# A minibinder against bacterial nitric oxide dioxygenase

We begin with a 93-residue helical minibinder, which lays its second and third helices against a mostly helical patch of a bacterial nitric oxide dioxygenase.

Here is the target: MAELSAQAQLIVKGTAPLLKEKAAAVTTRMYELMFSNHPEVKPLFVNAPNNQNEILARSIIAYSENIDNLAALDGALDKIAQHHLNTKVKPEHYPIVAEALLQAMVEVLGDVVTDEILNAWKEAYWFLADVLIERENALYQQQAGLKVA

And here is the starting design: SRKEELAEEFEALAKKYPKAFPPDLAQIFRSMLENVDDDDEEALKILAKFLKSIRKKVKRRRRRRRGSGSDARAEAALDRLLTALASIIASSQ

Structure prediction before any mutation:
């Protein structure tokens, strides 16, 4: 598994305490941007719980806190990958989420977000997205193989 | 420890010049520094690079507006902090 840069890990982990305070605002804004700019993704969330933004906020905080020990998140990543397969999340959806997340961080955190912080989170997002895409593809191939057998 | 002294210096700087250094930015710097081992030269250089990016932001604000004396003093104080950090890195070899 490819590793995040030391710079991205240090910066992302450094933002975790602030995100404990701000992540709900970030994820609320993120969903507003995503649904406004890309209404075609709304069906992916038709069965989402009312507190979906809080669930995502807790996930973002956990990722930032454990960025230097991602083995601790392994079980959660498997559950997320299975959920994404069940709800028909596809690789082309990941850039839509990246854009919304990063823009929401800029809007909510304001002048605190330097270019270095933004670039670190962009790297961290795509690292996680690539891991999830790989797991989702493996699960899909297992389901396809079972159908053939 | 030297890390704690650097964190306290940056927090004092942020308190003195809150428009140049919002309090949430000081929180991020303190958190980064707490996650760095004292003898980790690579991580200390990453912190220096991060402080340089903050300095660039302050310098850009000063250039875009009729800079107050406060922005110039904030930049100078950050330069002194960067010099202190560079000295620590050089002496740790």
């Amino acid at each position: 598994m490819a590793e995040l840069s030391a710079q991205a890990q240090l910066i992302v982990k450094g933002t975790a305490p602030l995100l404990k305070e701000k992540a709900a605002a970030v994820t609320t804004r993120m969903y507003e941007l995503m649904f406004s700019n890309h209404p075609e993704v709304k069906p992916l969330f038709v069965n989402a719980p009312n507190n979906q933004n809080e669930i995502l906020a807790r996930s973002i905080i956990a990722y930032s806190e454990n960025i230097d020990n991602l083995a601790a998140l392994d079980g959660a990543l498997d559950k997320i990958a299975q959920h994404h397969l069940n709800t028909k999340v596809k690789p082309e959806h990941y850039p839509i989420v990246a854009e919304a997340l990063l823009q929401a961080m800029v809007e909510v955190l304001g002048d605190v977000v330097t270019d270095e912080i933004l670039n670190a989170w962009k790297e961290a997002y795509w690292f996680l997205a690539d891991v999830l895409i790989e797991r989702e593809n493996a699960l899909y191939q297992q389901q396809a193989g079972l159908k053939v057998a | 420890s030297r890390k704690e002294e650097l964190a306290e210096e940056f927090e004092a700087l942020a308190k003195k010049y809150p428009k140049a250094f919002p309090p949430d930015l000081a929180q991020i710097f303190r958190s980064m520094l707490e996650n760095v081992d004292d003898d980790d030269e690579e991580a200390l250089k990453i912190l220096a690079k991060f402080l340089k990016s903050i300095r660039k932001k302050v310098k850009r604000r000063r250039r875009r507006r009729r800079g107050s004396g406060s922005d110039a003093r904030a930049e100078a104080a950050l330069d002194r902090l960067l010099t202190a950090l560079a000295s620590i890195i050089a002496s740790s070899q």

From binder helix 2, I28 reaches the target's T15, L18 and I117, while M32 covers its L10 and I11. From helix 3, I46 and L47 also meet target L10, and F50 rests against target I117. Polar binder residues, including D24, S31, N35 and K57, border this hydrophobic center.

Everything we will see is computed: the interfaces come from a model, and the effects on binding are predictions drawn from them, never measurements. Each round makes substitutions in the incumbent, the best binder so far, and is compared with it.

## Round 1: D24M, I46V and K57Y

With D24M, I46V and K57Y together, predicted affinity is far lower. M24 touches target L18 and V112, just as the aspartate does. The shorter V46 keeps target Q7 and L10 but loses A6, and Y57 hydrogen-bonds to target D111, whose backbone the lysine engages. Lost packing or lost positive charge could be responsible, but we cannot separate the three substitutions.

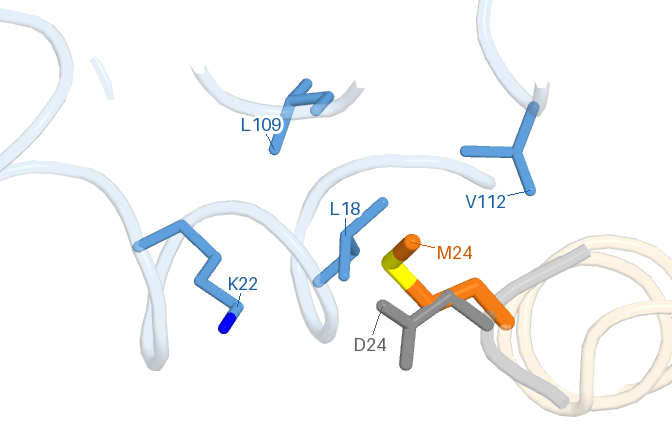
D24M beside target L18, K22, L109 and V112, with the old side chain gray, the new one orange and target residues blue. In every panel, a dashed line is a polar contact in that particular model; the text goes by what most predictions agree on, which may be fewer bonds.

## Round 2: S31N

S31N ranks far worse. The serine hydrogen-bonds to the backbone of target G14 and touches P17. Asparagine keeps that bond but loses the proline, and the binder sits differently. Glycine lets a neighboring helix approach closely, so I infer that there is little room for a larger side chain.

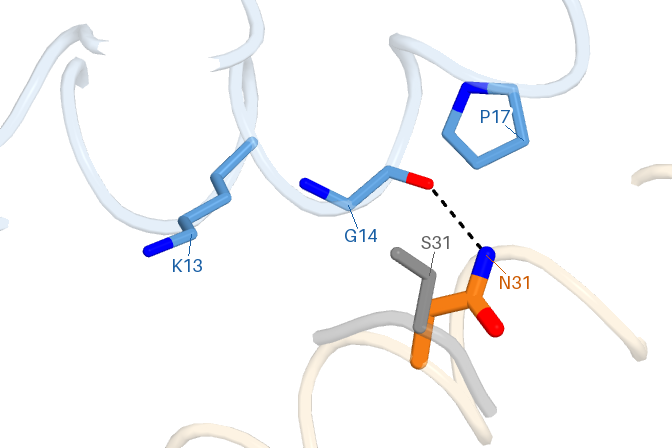
S31N with target K13, G14 and P17.

## Round 3: K49R

K49R is predicted to be tolerated, ranking about level with the incumbent. Lysine only grazes target Q7, whereas arginine forms a hydrogen bond with it. A bond that competes with water may bring little net benefit. We keep the starting design.

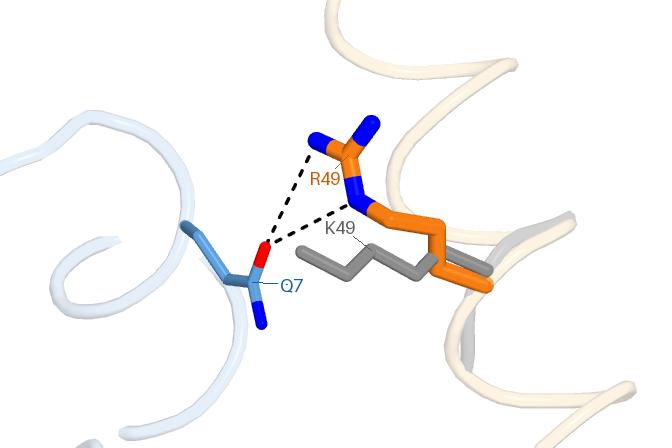
K49R with target Q7.

## Round 4: D24A

Predicted affinity decreases sharply with D24A. The aspartate lies against target L18 and V112; with alanine, the model cannot place the binder reliably. Because this substitution comes alone, we can infer that D24 matters here, though whether for its contacts or for the shape of its own helix is unclear.

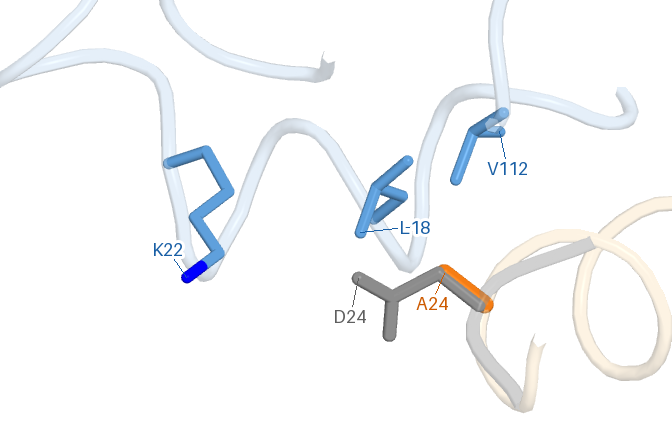
D24A with target L18, K22 and V112.

## Round 5: D24M, S31Y and I46L

Combine D24M, S31Y and I46L, and the modelled interface deteriorates badly. The original residues cover target L18 and V112, G14 and P17, and A6, Q7 and L10, respectively, but the variant has no dependable placement. A bulky tyrosine facing target G14 would fit the crowding idea from round 2, although either companion could also be responsible.

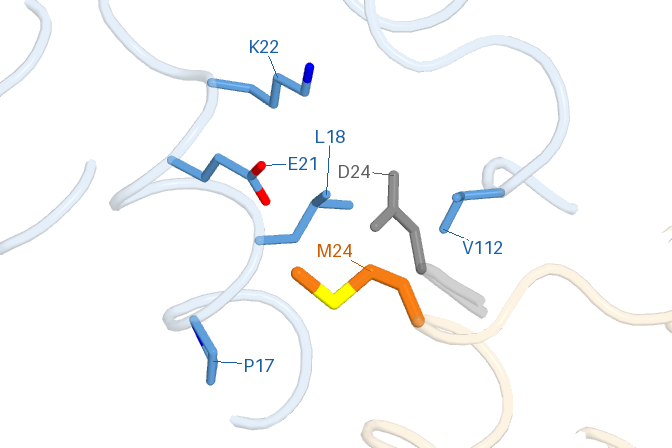
D24M with target P17, L18, E21, K22 and V112.

## Round 6: D24P, Q27A and R63E

D24P, Q27A and R63E are jointly predicted to be very damaging. Binder D24 and Q27 both touch target L18 in the incumbent, while R63 has no consistent partner. The variant's position is uncertain. Shortening both neighbors of that leucine may weaken this edge, but the proline's backbone constraint and the charge reversal are possible causes too.

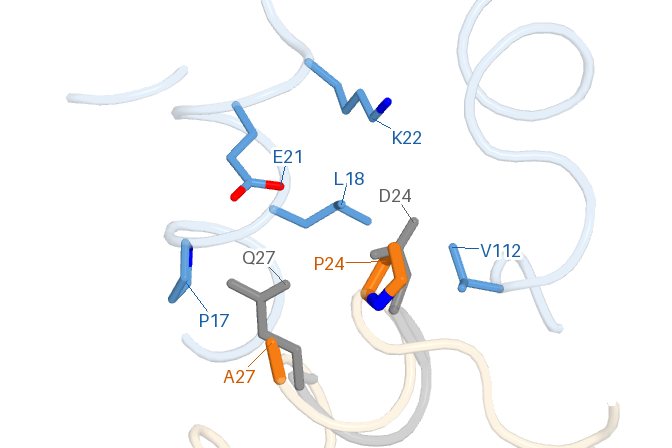
D24P and Q27A with target P17, L18, E21, K22 and V112.

## Round 7: L47F

With L47F, predicted affinity is higher. Both side chains contact target L10, and the broader aromatic ring plausibly fills the space beside it better. Notice also a change farther along the helix: binder K57 moves its hydrogen bond from the backbone of target D111 to that of V113, suggesting a small adjustment in fit. L47F is carried forward as the new incumbent.

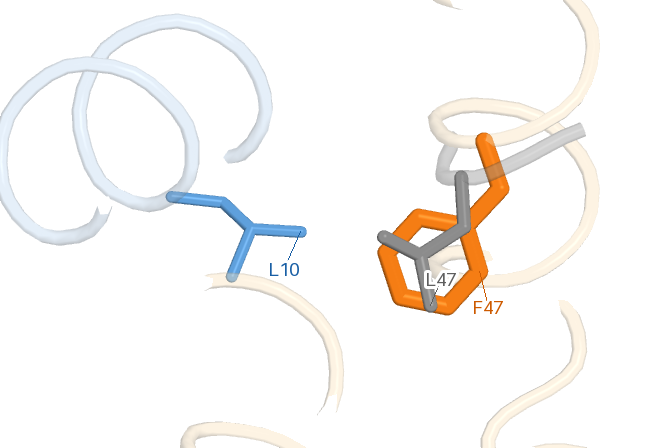
L47F with target L10.

## Round 8: K49R

On this background, K49R ranks far worse. The lysine now lies against both target Q7 and E116, and the arginine variant finds no convincing placement. Remember that the same substitution is neutral in round 3. Its effect seems to depend on the surrounding residues, and the contacts do not tell us why.

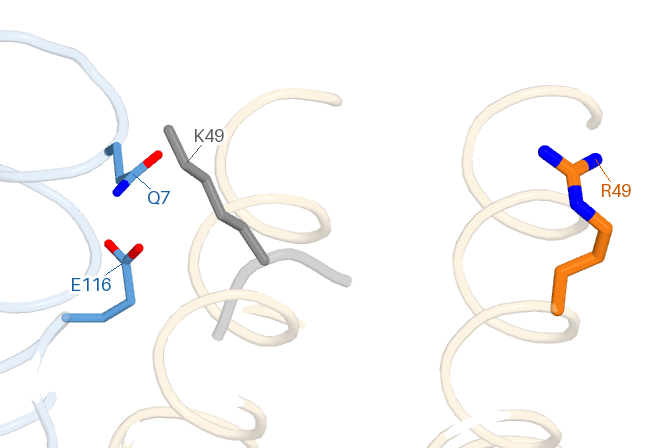
K49R with target Q7 and E116, the variant laid onto the earlier design's pose.

## Round 9: K57R

K57R causes a large decrease in predicted affinity. Lysine touches target D111 and V113 and hydrogen-bonds to the latter's backbone; with arginine, the binder's position becomes uncertain. The charge is conserved, so shape is the likelier issue. Lysine's compact tip may suit this target loop better than a broad guanidinium group.

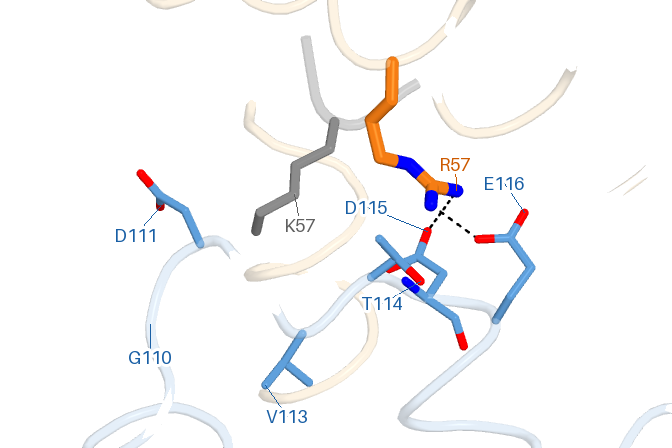
K57R with target G110, D111 and V113 through E116.

## Round 10: N35D, K56H and K57H

The modelled interface deteriorates greatly under N35D, K56H and K57H. In the incumbent, N35 touches target K13, K56 forms a salt bridge with target D115, and K57 holds the target's loop. No trustworthy arrangement emerges for the variant. Histidine is shorter than lysine and mostly neutral, probably a poor match for this acidic stretch, though N35D may contribute.

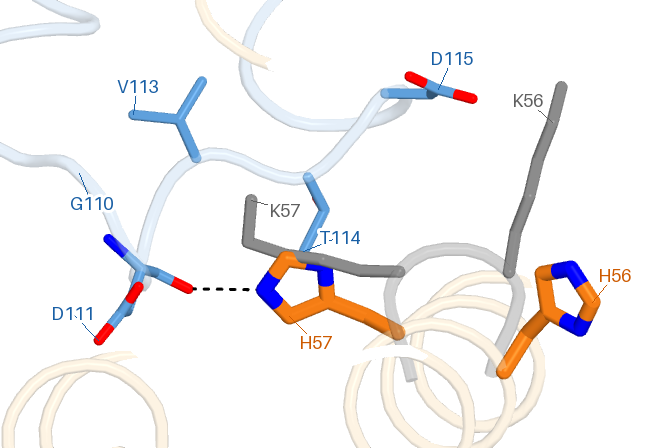
K57H and K56H with target G110, D111, V113, T114 and D115.

## Round 11: L25F, S31N and E34K

For L25F, S31N and E34K, predicted affinity is much lower. Binder L25 sits against target V112 and T114, S31 bonds to the backbone of target G14, and E34 has no regular contact. The model cannot settle the variant on the target. Since S31N already fares badly alone in round 2, we learn little about the other two.

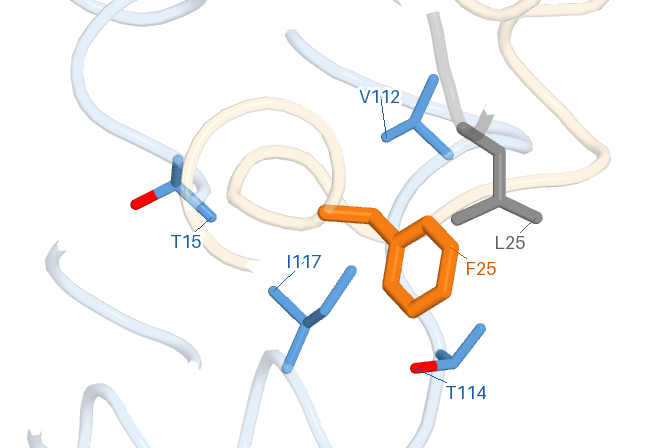
L25F with target T15, V112, T114 and I117, the variant laid onto the earlier design's pose.

## Round 12: S53G

S53G is predicted to be severely damaging. The serine hydrogen-bonds to target T114 and touches E116. Glycine removes the hydroxyl and tends to loosen a helix, and the variant has no reliable placement. With its present neighbors, at least, the serine appears useful.

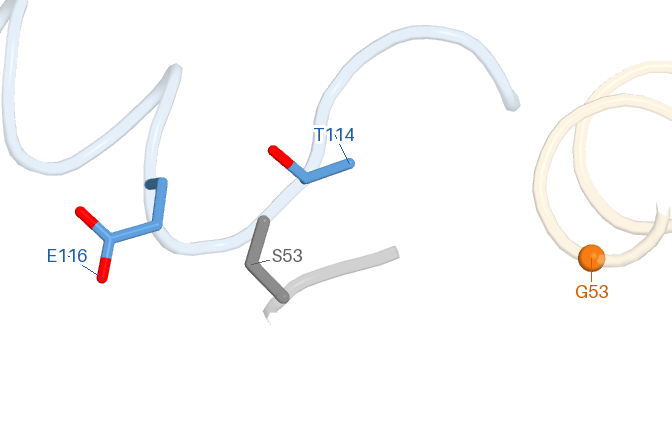
S53G with target T114 and E116, the variant laid onto the earlier design's pose.

## Round 13: N35L, K49R and S53G

Together, N35L, K49R and S53G increase predicted affinity. Where asparagine touches only target K13, L35 reaches L10 as well, extending the hydrophobic cover. R49 hydrogen-bonds to target Q7, and G53 just brushes target E116. Elsewhere, binder D24 loses target V112, and S31 loses its hydrogen bond to target G14.

Now, K49R and S53G each rank far worse alone on this very background. It is tempting to credit the leucine, but it is never tested alone, and the three may work through a shared shift in fit. All three join L47F in the new incumbent.

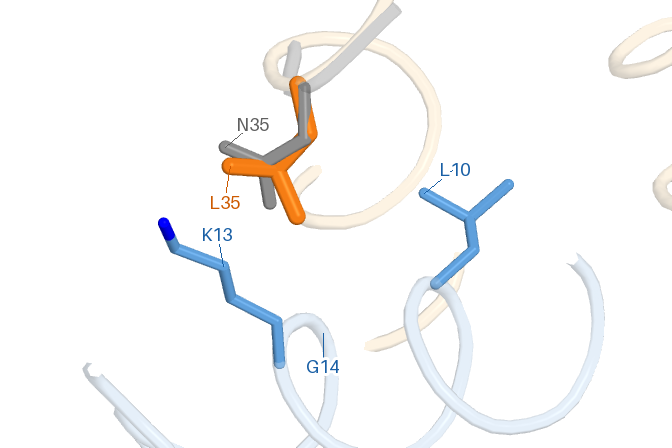
N35L with target L10, K13 and G14.

## Round 14: D79E

D79E ranks far worse. The aspartate, on binder helix 4, has no lasting contact with the target, yet the glutamate variant cannot be placed with any assurance. The contacts do not explain this result.

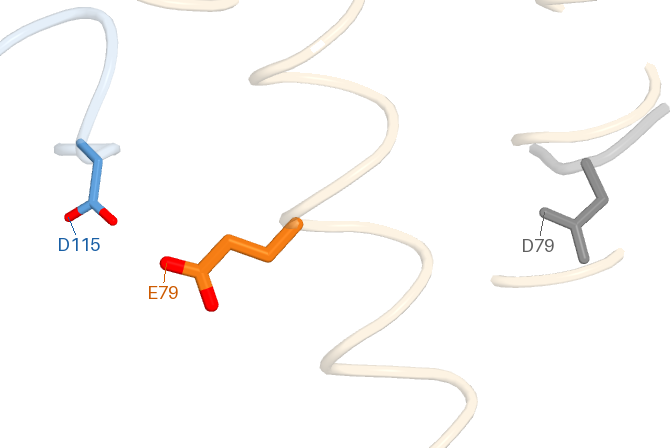
D79E with target D115, the variant laid onto the earlier design's pose.

## Round 15: A86R

Predicted affinity is essentially unchanged by A86R. Neither alanine nor arginine at this helix 4 position engages the target consistently, which probably explains the indifference. The incumbent stays.

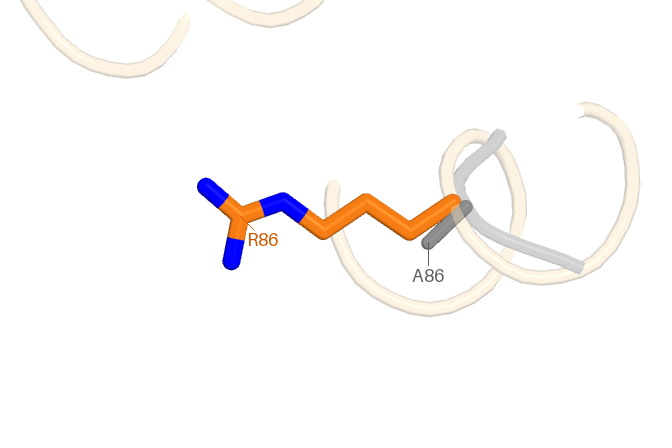
A86R, with no target residue close enough to be drawn.

## Round 16: L25I, I28W and I46T

With L25I, I28W and I46T, the modelled interface deteriorates sharply. Binder L25 meets target V112, I28 meets target T15, and I46 spans target A6, Q7 and L10. The variant's placement is doubtful. Tryptophan may crowd the center, and threonine brings a hydroxyl into largely nonpolar packing, but no substitution is isolated.

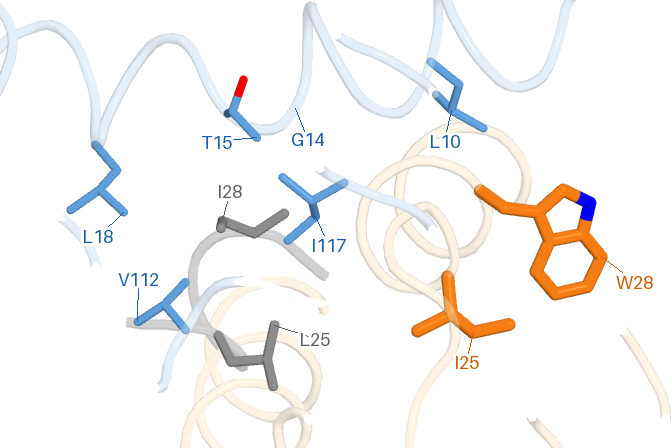
I28W and L25I with target L10, G14, T15, L18, V112 and I117, the variant laid onto the earlier design's pose.

## The final design and what this target wants

The best design comes from round 13 and carries N35L, L47F, K49R and S53G. It ranks far better than the start, and its interface is modelled with confidence.

Here is its sequence: SRKEELAEEFEALAKKYPKAFPPDLAQIFRSMLELVDDDDEEALKIFARFLKGIRKKVKRRRRRRRGSGSDARAEAALDRLLTALASIIASSQ

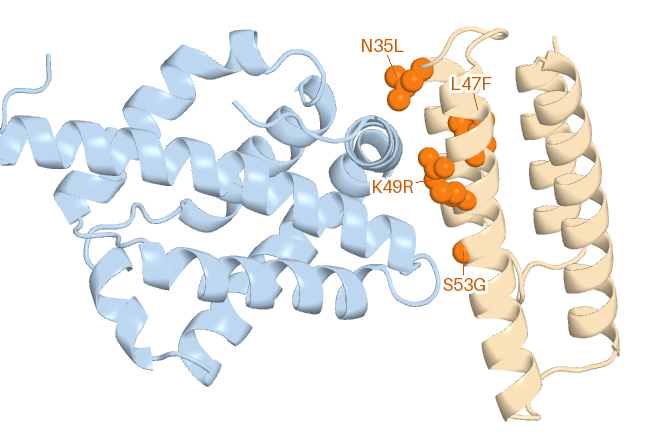
The whole final complex, with the target pale blue, the binder pale orange and the side chains that differ from the start as orange spheres.

So what do the predictions favor? First, hydrophobic cover around target L10, supplied by binder M32, L35, V36, I46 and F47, with phenylalanine at 47 the one gain traced to a single substitution. Binder F50 extends that surface to target I11 and I117, while I28 and L25 meet target T15 and V112.

Second, they favor positive side chains along the target's acidic stretch. Binder K56 and R60 form salt bridges with target D115, and K57 lies against target D111 while bonding to the backbone of V113. At 57, lysine is preferred even over arginine.

Third, they favor a small serine at binder position 31, opposite target G14, and aspartate at 24, beside target L18. Every variant that replaces either ranks far worse, though often with other substitutions present.

The predictions argue against enlarging residue 31, trimming residue 24, or assuming that a conservative change such as K57R or D79E is harmless. And they favor R49 and G53 only as a set with L35, so avoid treating either as an improvement by itself.